The target is an RsiV family protein from Clostridiaceae, or possibly one domain of it. The binding site is made mostly of loops, which offer exposed aromatic rings, acidic side chains and backbone groups available for hydrogen bonding.

The target sequence is: MKNMKEKYEDIRIPNRLDQVVNETIRNFEREKKLNKNMMIMKRLGIGTTAAAMALTLGINTNQVFAENLESIPVVGGIVKVINFQNYTVNDGNKNADINVPNVQGLKNNDLQLSMNNQFIEDGKALYNKIIDSNGKISINSNFKIITDNDKYLTIKVETSEVEASGYNTVKYYTIDKEKQCVLTLEGLFEGTNYVDVISSNIKEQMREQMKNDKNKLYFIDDENIDNSDFEKIDKNQNFYINNNGEIVISFDEYEVAPGYMGVVEFTIPNSVINSIK

The starting design is a helical minibinder of 93 residues: SSIYDEILDIIQSNAEEFERLYREALKMEPEERRRELIAVEGRVIANLGILNILDNIMQHEEDEELRKRALKRISILFNRLRRLKEEIKAALA

This is the structural model for those sequences.
């Protein structure tokens, strides 16, 4: 067995010259990276600040702004979505598994901070809903990346809430990597004609699906109960861009179809959209 | 009229009553208001559960006209009661 003296003698101070050289190189590389990031943020600041404000307003209101920014080619780091915080509750009547996403590696630091703050606040709101409930409740919230290519990053946030009934919601956050902004459906088009064009295409798809599958039912073309039929999408309807660059429109449970159909999605052919650009 | 139409008529009447009770509760003193809102919320939650069950049952109904009509009524009532539930939770916060 080695004695205490031999253990001390095995601990060597690194060569002083080599240490100083290596530390100097690392410090220079760190400073150079910081300066580059600051320059990128300054060049994006005006449009980036407006996009961050639009994201914040869109999450808290029905209006979201997309700005058409002059893209600067950015050879960048890898964008990651990590699990920043988990809220777990397992207390007889109350169950929660709430995962809060955090986006890292975005070139636009203001956008990254704004998105991450919103995810944190949304997670807290779900946690408080559990804590403030007077009865049995279960909430699960998870996220994943569903599109990650050279142009787009889409984060899907799924939340399931169960009391006596189950209810699922989905929210998509689509980032334009070149413009460094969060996209809105309205911001993809000029004017408002897209609402009618997309809505008509969706209804055609609904009719075809019902024709081909007896188990599918959409609430269209029925005069028997009030104005409850699906007529038009919201101007900022929940959507994402798939890996083929196509717009996908999403409807929540019970929104346009019976509950048993769950969340329903419609891919809009580019040929439909190109005719109105 | 089918038995499902009769059940849905009852749930629709319940929804109207719950909305009235909610509006009346908002005029009450704080402690009574909270107690009344919790009671109404429990009834709303129970009816939402019944609608979920009916939705799954009606998925398999062989009479297509009844199935389509009932599923549409279920969805309308579900969305109505869900909105009321969220209003009650906001008032209790």
């Amino acid at each position: 067995m080695k004695n205490m003296k031999e253990k001390y003698e095995d601990i060597r101070i690194p060569n002083r010259l080599d240490q100083v050289v290596n530390e100097t190189i690392r410090n220079f590389e760190r400073e150079k990276k910081l300066n580059k990031n600051m320059m990128i943020m300054k060049r994006l600041g005006i449009g980036t600040t407006a996009a961050a404000m639009a994201l914040t307003l869109g999450i808290n209101t029905n209006q979201v702004f997309a700005e058409n920014l002059e893209s600067i080619p950015v050879v960048g780091g890898i964008v990651k979505v990590i699990n920043f915080q988990n809220y777990t509750v397992n207390d007889g009547n109350k169950n929660a598994d709430i995962n809060v996403p955090n986006v890292q590696g975005l070139k636009n630091n203001d956008l990254q901070l704004s998105m991450n703050n919103q995810f944190i606040e949304d997670g807290k709101a779900l946690y408080n809903k559990i804590i403030d409930s007077n009865g049995k409740i279960s909430i699960n919230s998870n996220f994943k990346i569903i599109t990650d290519n050279d142009k787009y990053l889409t984060i899907k946030v799924e939340t399931s809430e169960v009391e006596a009934s189950g209810y699922n919601t989905v929210k998509y956050y689509t980032i334009d990597k070149e413009k460094q902004c969060v996209l809105t459906l309205e911001g993809l088009f000029e004017g408002t004609n897209y609402v009618d064009v997309i809505s008509s295409n969706i209804k055609e798809q609904m009719r075809e699906q019902m024709k081909n599958d007896k188990n599918k039912l959409y609430f269209i073309d029925d005069e028997n109960i009030d104005n409850s039929d699906f007529e038009k999408i919201d101007k900022n309807q929940n959507f994402y861009i798939n890996n083929n660059g196509e717009i996908v429109i999403s409807f929540d449970e019970y929104e346009v179809a019976p509950g048993y159909m769950g969340v329903v999605e419609f891919t809009i052919p580019n040929s439909v959209i190109n005719s109105i650009k | 009229s089918s038995i499902y139409d009769e059940i849905l008529d009852i749930i629709q009447s319940n929804a109207e009553e719950f909305e009235r009770l909610y509006r009346e509760a908002l005029k009450m003193e704080p402690e009574e208001r909270r107690r009344e809102l919790i009671a109404v919320e429990g009834r709303v939650i129970a009816n939402l559960g019944i609608l979920n069950i009916l939705d799954n049952i009606m998925q398999h109904e062989e009479d297509e006209e009844l199935r389509k009509r009932a599923l549409k009524r279920i969805s309308i009532l579900f969305n109505r009661l869900r909105r009321l539930k969220e209003e009650i939770k906001a008032a209790l916060a």

At the outset, the binder's second helix touches the target around Glu163 to Gly166 and at Tyr254, Gly259 and Tyr260. Its third helix shares some of that surface and also reaches Tyr167, Leu217, Phe219, Asp222 and Asp229. Every structure and outcome here is a computational prediction, and none has been tested in the laboratory.

The first candidate has histidine in place of Arg34 and serine in place of Asp55. Arg34 has no lasting contact with the target, while Asp55 rests against the target's Tyr254 and Gly259 and hydrogen-bonds to the backbone of Gly259 and Tyr260. The pair is disfavored by the calculation. His34 finds no partner, Ser55 only grazes Tyr254, and the binder shifts, gaining salt bridges elsewhere but losing the hydrogen bond from its Asn52 to Tyr254. Serine is probably too short to hold the loop backbone, though the mutations were not tested separately. The starting design remains the current lead.

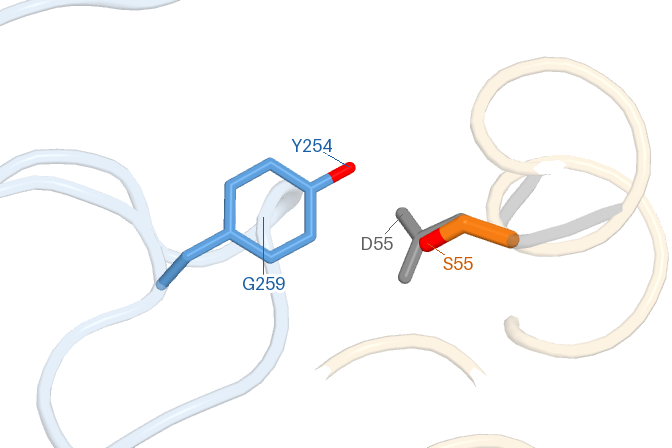
Serine (orange) in place of Asp55 (gray) near the target's Tyr254 and Gly259 (blue), with the old binder laid onto the new pose. Dashes in these pictures mark polar contacts in a single prediction; the text goes by what most predictions agree on, which may be fewer bonds.

Next come arginine in place of Gln59, which lies against the target's Tyr260, and histidine in place of Phe78, which touches its Tyr167 and Tyr254. Predicted binding is stronger. Arg59 stays on Tyr260, His78 keeps only the Tyr254 contact, and the binder's Glu86 gains a salt bridge to the target's Lys129. Arginine's flat, charged end can pair well with an aromatic ring, and histidine may suit partly polar surroundings, so either could be responsible. Both are carried forward.

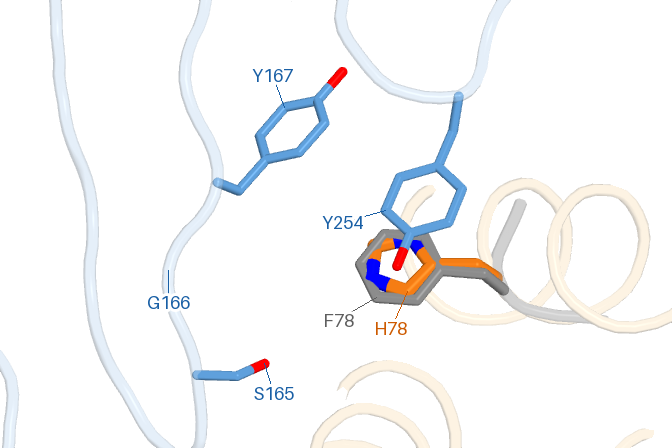
Histidine in place of Phe78, with the target's Ser165, Gly166, Tyr167 and Tyr254.

The third candidate puts valine in place of Glu6, on the first helix, and alanine in place of Gly42, on the second. Neither original residue touches the target consistently. The combination is predicted to be beneficial and becomes the current lead. Val6 now meets the target's Tyr8 and Ile11, and Ala42 meets its Phe28. These added hydrophobic contacts plausibly help, and alanine also favors a helix more than glycine does, but the credit cannot be divided.

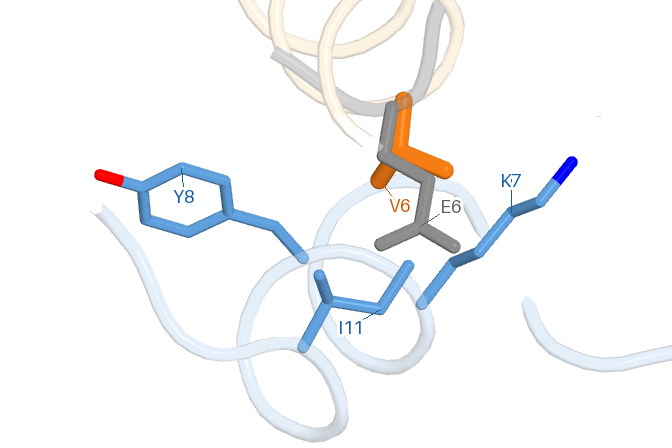
Valine in place of Glu6 near the target's Lys7, Tyr8 and Ile11, with the old binder superimposed on the new pose.

On the third helix, Ile76 sits against the target's Ser228. Tyrosine in place of Ile76 is predicted to be neutral, so the current lead stands. The ring merely brushes the target's Asp226 and Ser228, while the binder's Lys85 picks up a salt bridge to the target's Glu161. This polar stretch of loop seems to offer little surface for burying an aromatic ring.

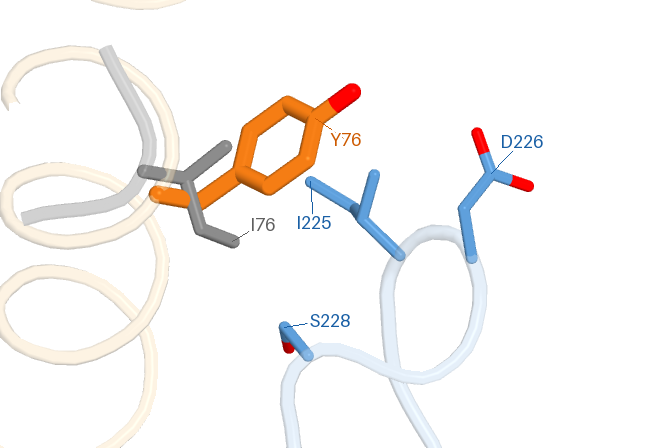
Tyrosine in place of Ile76, beside the target's Ile225, Asp226 and Ser228.

The fifth candidate has arginine in place of Glu41, whose negative charge lies close to that of the target's Glu163. The modelled interaction gets much weaker, and the glutamate is kept. Arg41 forms no salt bridge with Glu163 and only skims the target's Asp132, Ser133 and Asn134. The binder moves, and its Lys89 loses a salt bridge to Glu163. Reversing an apparently repulsive charge may have upset a wider network of charged residues, or the longer side chain may not fit the previous pose.

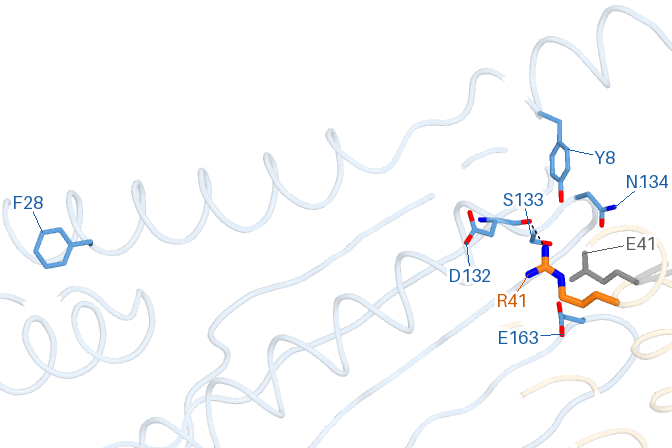
Arginine in place of Glu41, with target residues including Asp132, Ser133, Asn134 and Glu163.

Another candidate puts phenylalanine in place of both His78 and Arg82, which contact the target's Tyr254 and Tyr167, respectively. This is expected to reduce affinity, and neither mutation is kept. Each phenylalanine touches the same tyrosine as its predecessor, but the binder settles differently. Polar groups may be useful beside these tyrosines, although the contacts do not reveal which mutation is costly.

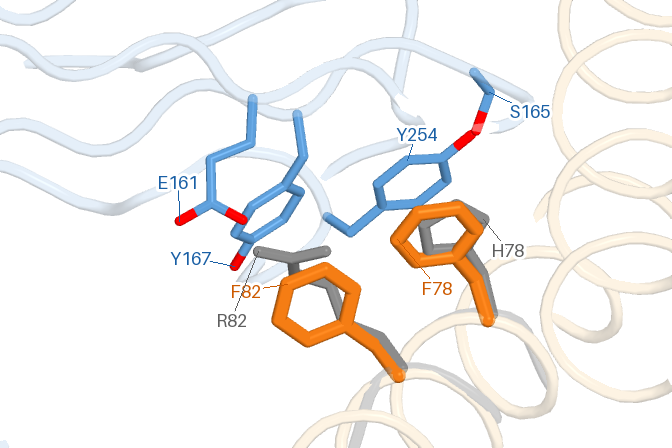
Phenylalanine in place of His78 and of Arg82, with the target's Glu161, Ser165, Tyr167 and Tyr254.

Near the binder's amino terminus, Ile3 leans on the target's Ile11. With valine in place of Ile3, predicted binding is about the same, and the current lead is unchanged. Val3 still reaches Ile11, which suggests that isoleucine's extra carbon adds little.

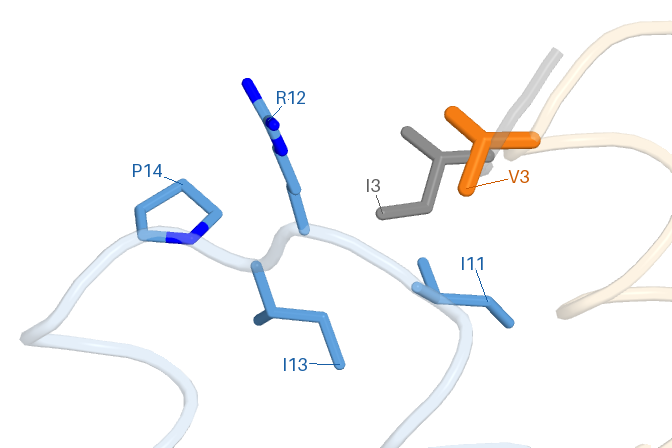
Valine in place of Ile3, next to the target's Ile11, Arg12, Ile13 and Pro14.

The eighth candidate combines glutamine in place of Asn52, which touches the target's Ser165, with tyrosine in place of Arg82, which touches its Tyr167. The calculation shows no preference, so the current lead stays. Gln52 and Tyr82 keep those contacts and add hydrogen bonds to the target's Gly166 backbone and Glu161, respectively. Other polar contacts appear too, while the binder's Asp55 loses its packing against the target's Tyr254. New hydrogen bonds may bring little net gain when they replace bonds to water.

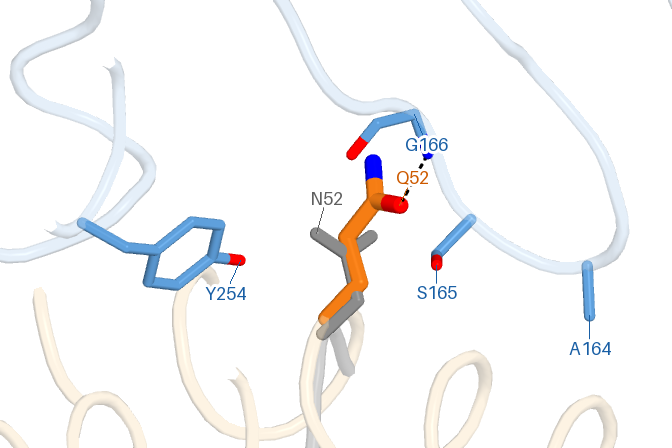
Glutamine in place of Asn52, with the target's Ala164, Ser165, Gly166 and Tyr254.

The following candidate has methionine in place of Ala42, the binder residue resting on the target's Phe28. The mutation is predicted to be deleterious, and alanine stays. Met42 also touches Phe28 without finding another partner, though the binder's Ile3 gains a contact with the target's Ile13. The contacts do not explain the loss; perhaps a long, flexible side chain is costly to accommodate where a methyl group already reaches.

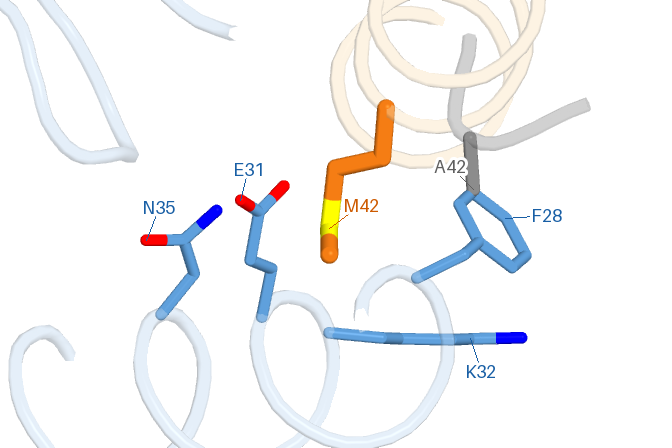
Methionine in place of Ala42, alongside the target's Phe28, Glu31, Lys32 and Asn35.

In the middle of the third helix, Ser75 touches the target's Phe219 and hydrogen-bonds to the backbone of its Tyr254. Tryptophan in place of Ser75 is expected to enhance affinity, and this candidate becomes the current lead. Trp75 retains both interactions and spreads across the target's Ser228, Asp229, Tyr254 and Glu255. The large indole probably fills space between the loops that serine left open, while still offering a hydrogen bond donor. That appears to outweigh the packing lost between the binder's Asp55 and Tyr254 and between its Ile76 and Ser228.

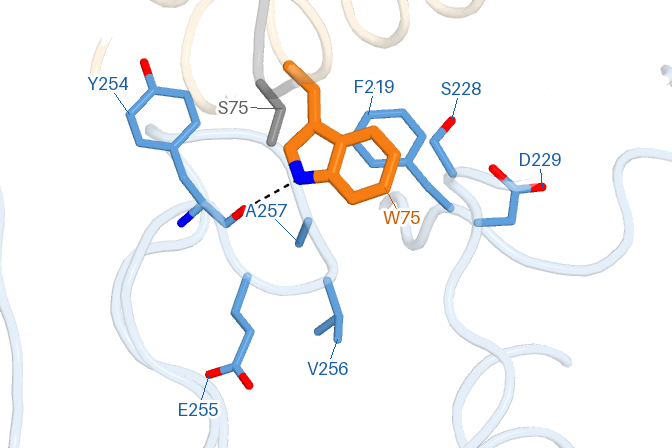
Tryptophan in place of Ser75, with target residues including Phe219, Ser228, Asp229, Tyr254 and Glu255.

The eleventh candidate puts threonine in place of Leu48, which makes only glancing contact with the target's Ser165. Predicted binding is weaker, so leucine is retained. Thr48 makes the same faint contact, and the interface offers no clear explanation. One possibility is that threonine, which branches close to the backbone, supports the second helix less well.

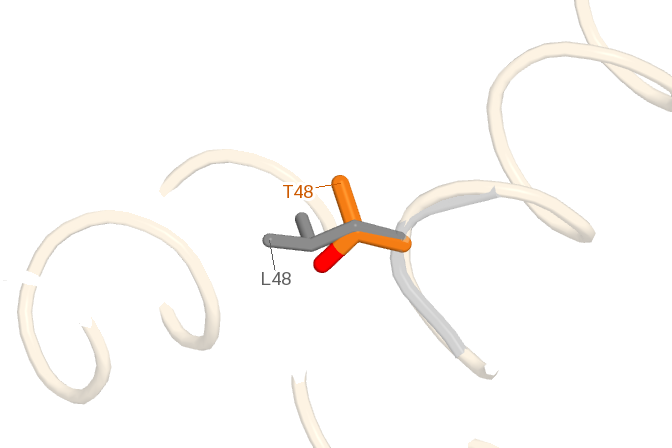
Threonine in place of Leu48, with the old binder laid onto the new pose and no target residue near enough to be drawn.

Then come tryptophan in place of Asn56, which just reaches the target's Tyr260, and leucine in place of His78, which lies against its Tyr254. The calculation disfavors this pair, and it is dropped. Trp56 makes no stable contact with the target, while Leu78 stays on Tyr254. The binder's Lys72 gains some packing, but its Ile45, Asp55 and Trp75 each lose some. An unburied tryptophan or the loss of histidine's polarity could be the cause.

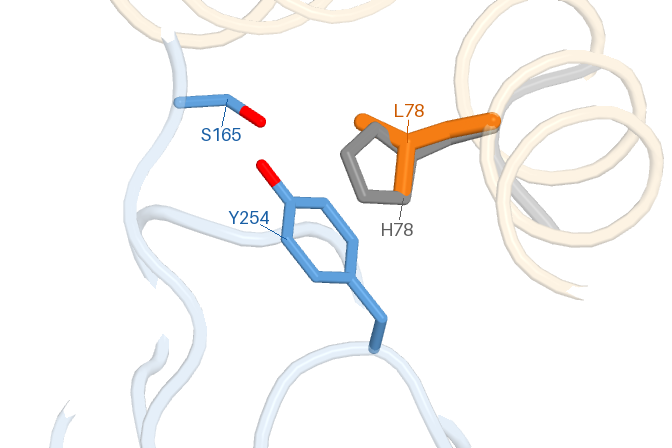
Leucine in place of His78, near the target's Ser165 and Tyr254.

On the second helix, Ile45 nestles against the target's Glu163 and Ala164. Phenylalanine in place of Ile45 is predicted to be strongly deleterious, and isoleucine stays. Phe45 touches Glu163 but no longer Ala164, and the binder is displaced. Its Ile38 leaves the target's Asn134, and its Lys85 loses the salt bridge to Glu163. The rigid ring is probably too bulky for this spot and pushes neighboring contacts out of alignment.

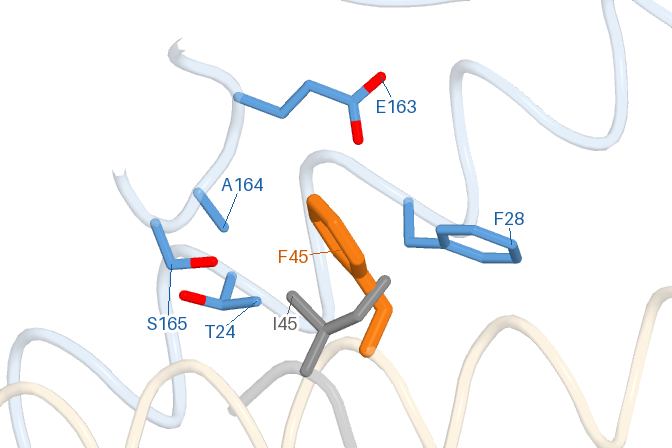
Phenylalanine in place of Ile45, with the target's Thr24, Phe28, Glu163, Ala164 and Ser165.

The fourteenth candidate has lysine in place of Arg59, which lies on the target's Tyr260. The modelled interaction is essentially unchanged, and arginine remains. Lys59 makes the same contact, so either long, positively charged side chain seems able to serve.

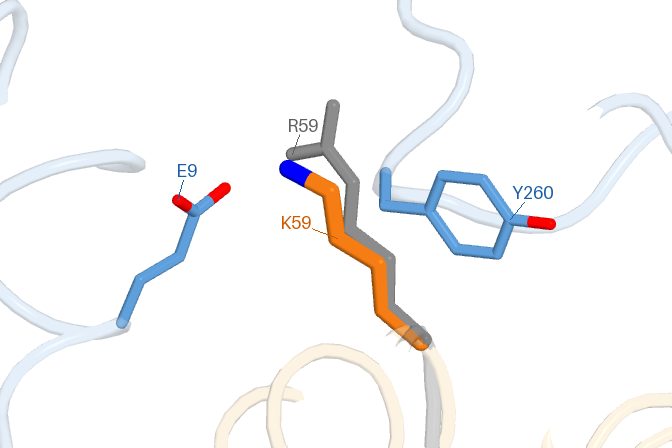
Lysine in place of Arg59, with the target's Glu9 and Tyr260.

The best design overall is the tenth candidate, whose predicted binding is far stronger than that of the starting design and whose interface is modelled with confidence. It carries valine in place of Glu6, alanine in place of Gly42, arginine in place of Gln59, tryptophan in place of Ser75 and histidine in place of Phe78.

Its sequence is: SSIYDVILDIIQSNAEEFERLYREALKMEPEERRRELIAVEARVIANLGILNILDNIMRHEEDEELRKRALKRIWILHNRLRRLKEEIKAALA

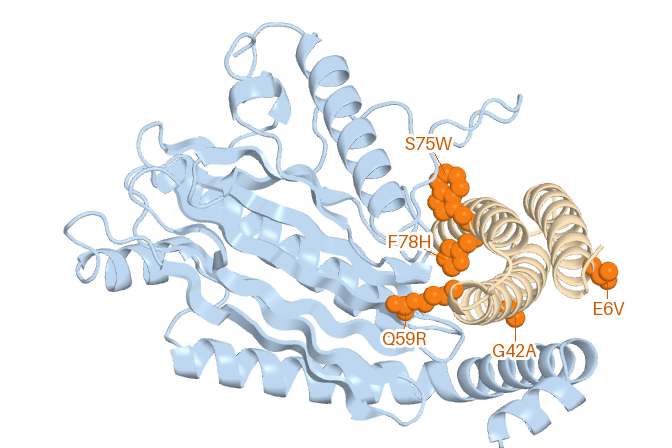
The final complex, with the target in pale blue, the binder in pale orange and the side chains that differ from the start as orange spheres.

Against this target, the predictions favor a tryptophan at binder position 75, lying among the target's Phe219, Asp229 and Tyr254 and bonding to the Tyr254 backbone. It is the only gain traced to a single mutation. Around it, the binder's Leu71 covers the target's Leu217, Pro258 and Tyr260, and its Asp55 holds the backbone of Gly259 and Tyr260. Binder lysines meet the target's acidic patches, with Lys72 at Asp222 and Asp229, and Lys85 and Lys89 at Glu163, although these lysines and Leu71 were never varied.

Elsewhere on the binder, the predictions favor hydrophobic side chains of modest size: isoleucine at 45, leucine at 48 and, as a pair, valine at 6 and alanine at 42. Arginine or lysine suits position 59, and histidine looks preferable at 78, though it was only ever changed alongside another residue. The mutations most clearly to avoid are phenylalanine at 45 and arginine at 41, followed by methionine at 42, threonine at 48 and, on paired evidence, serine at 55. In these models, extra bulk pays off where it reaches new target surface while preserving the interactions of the residue it replaces.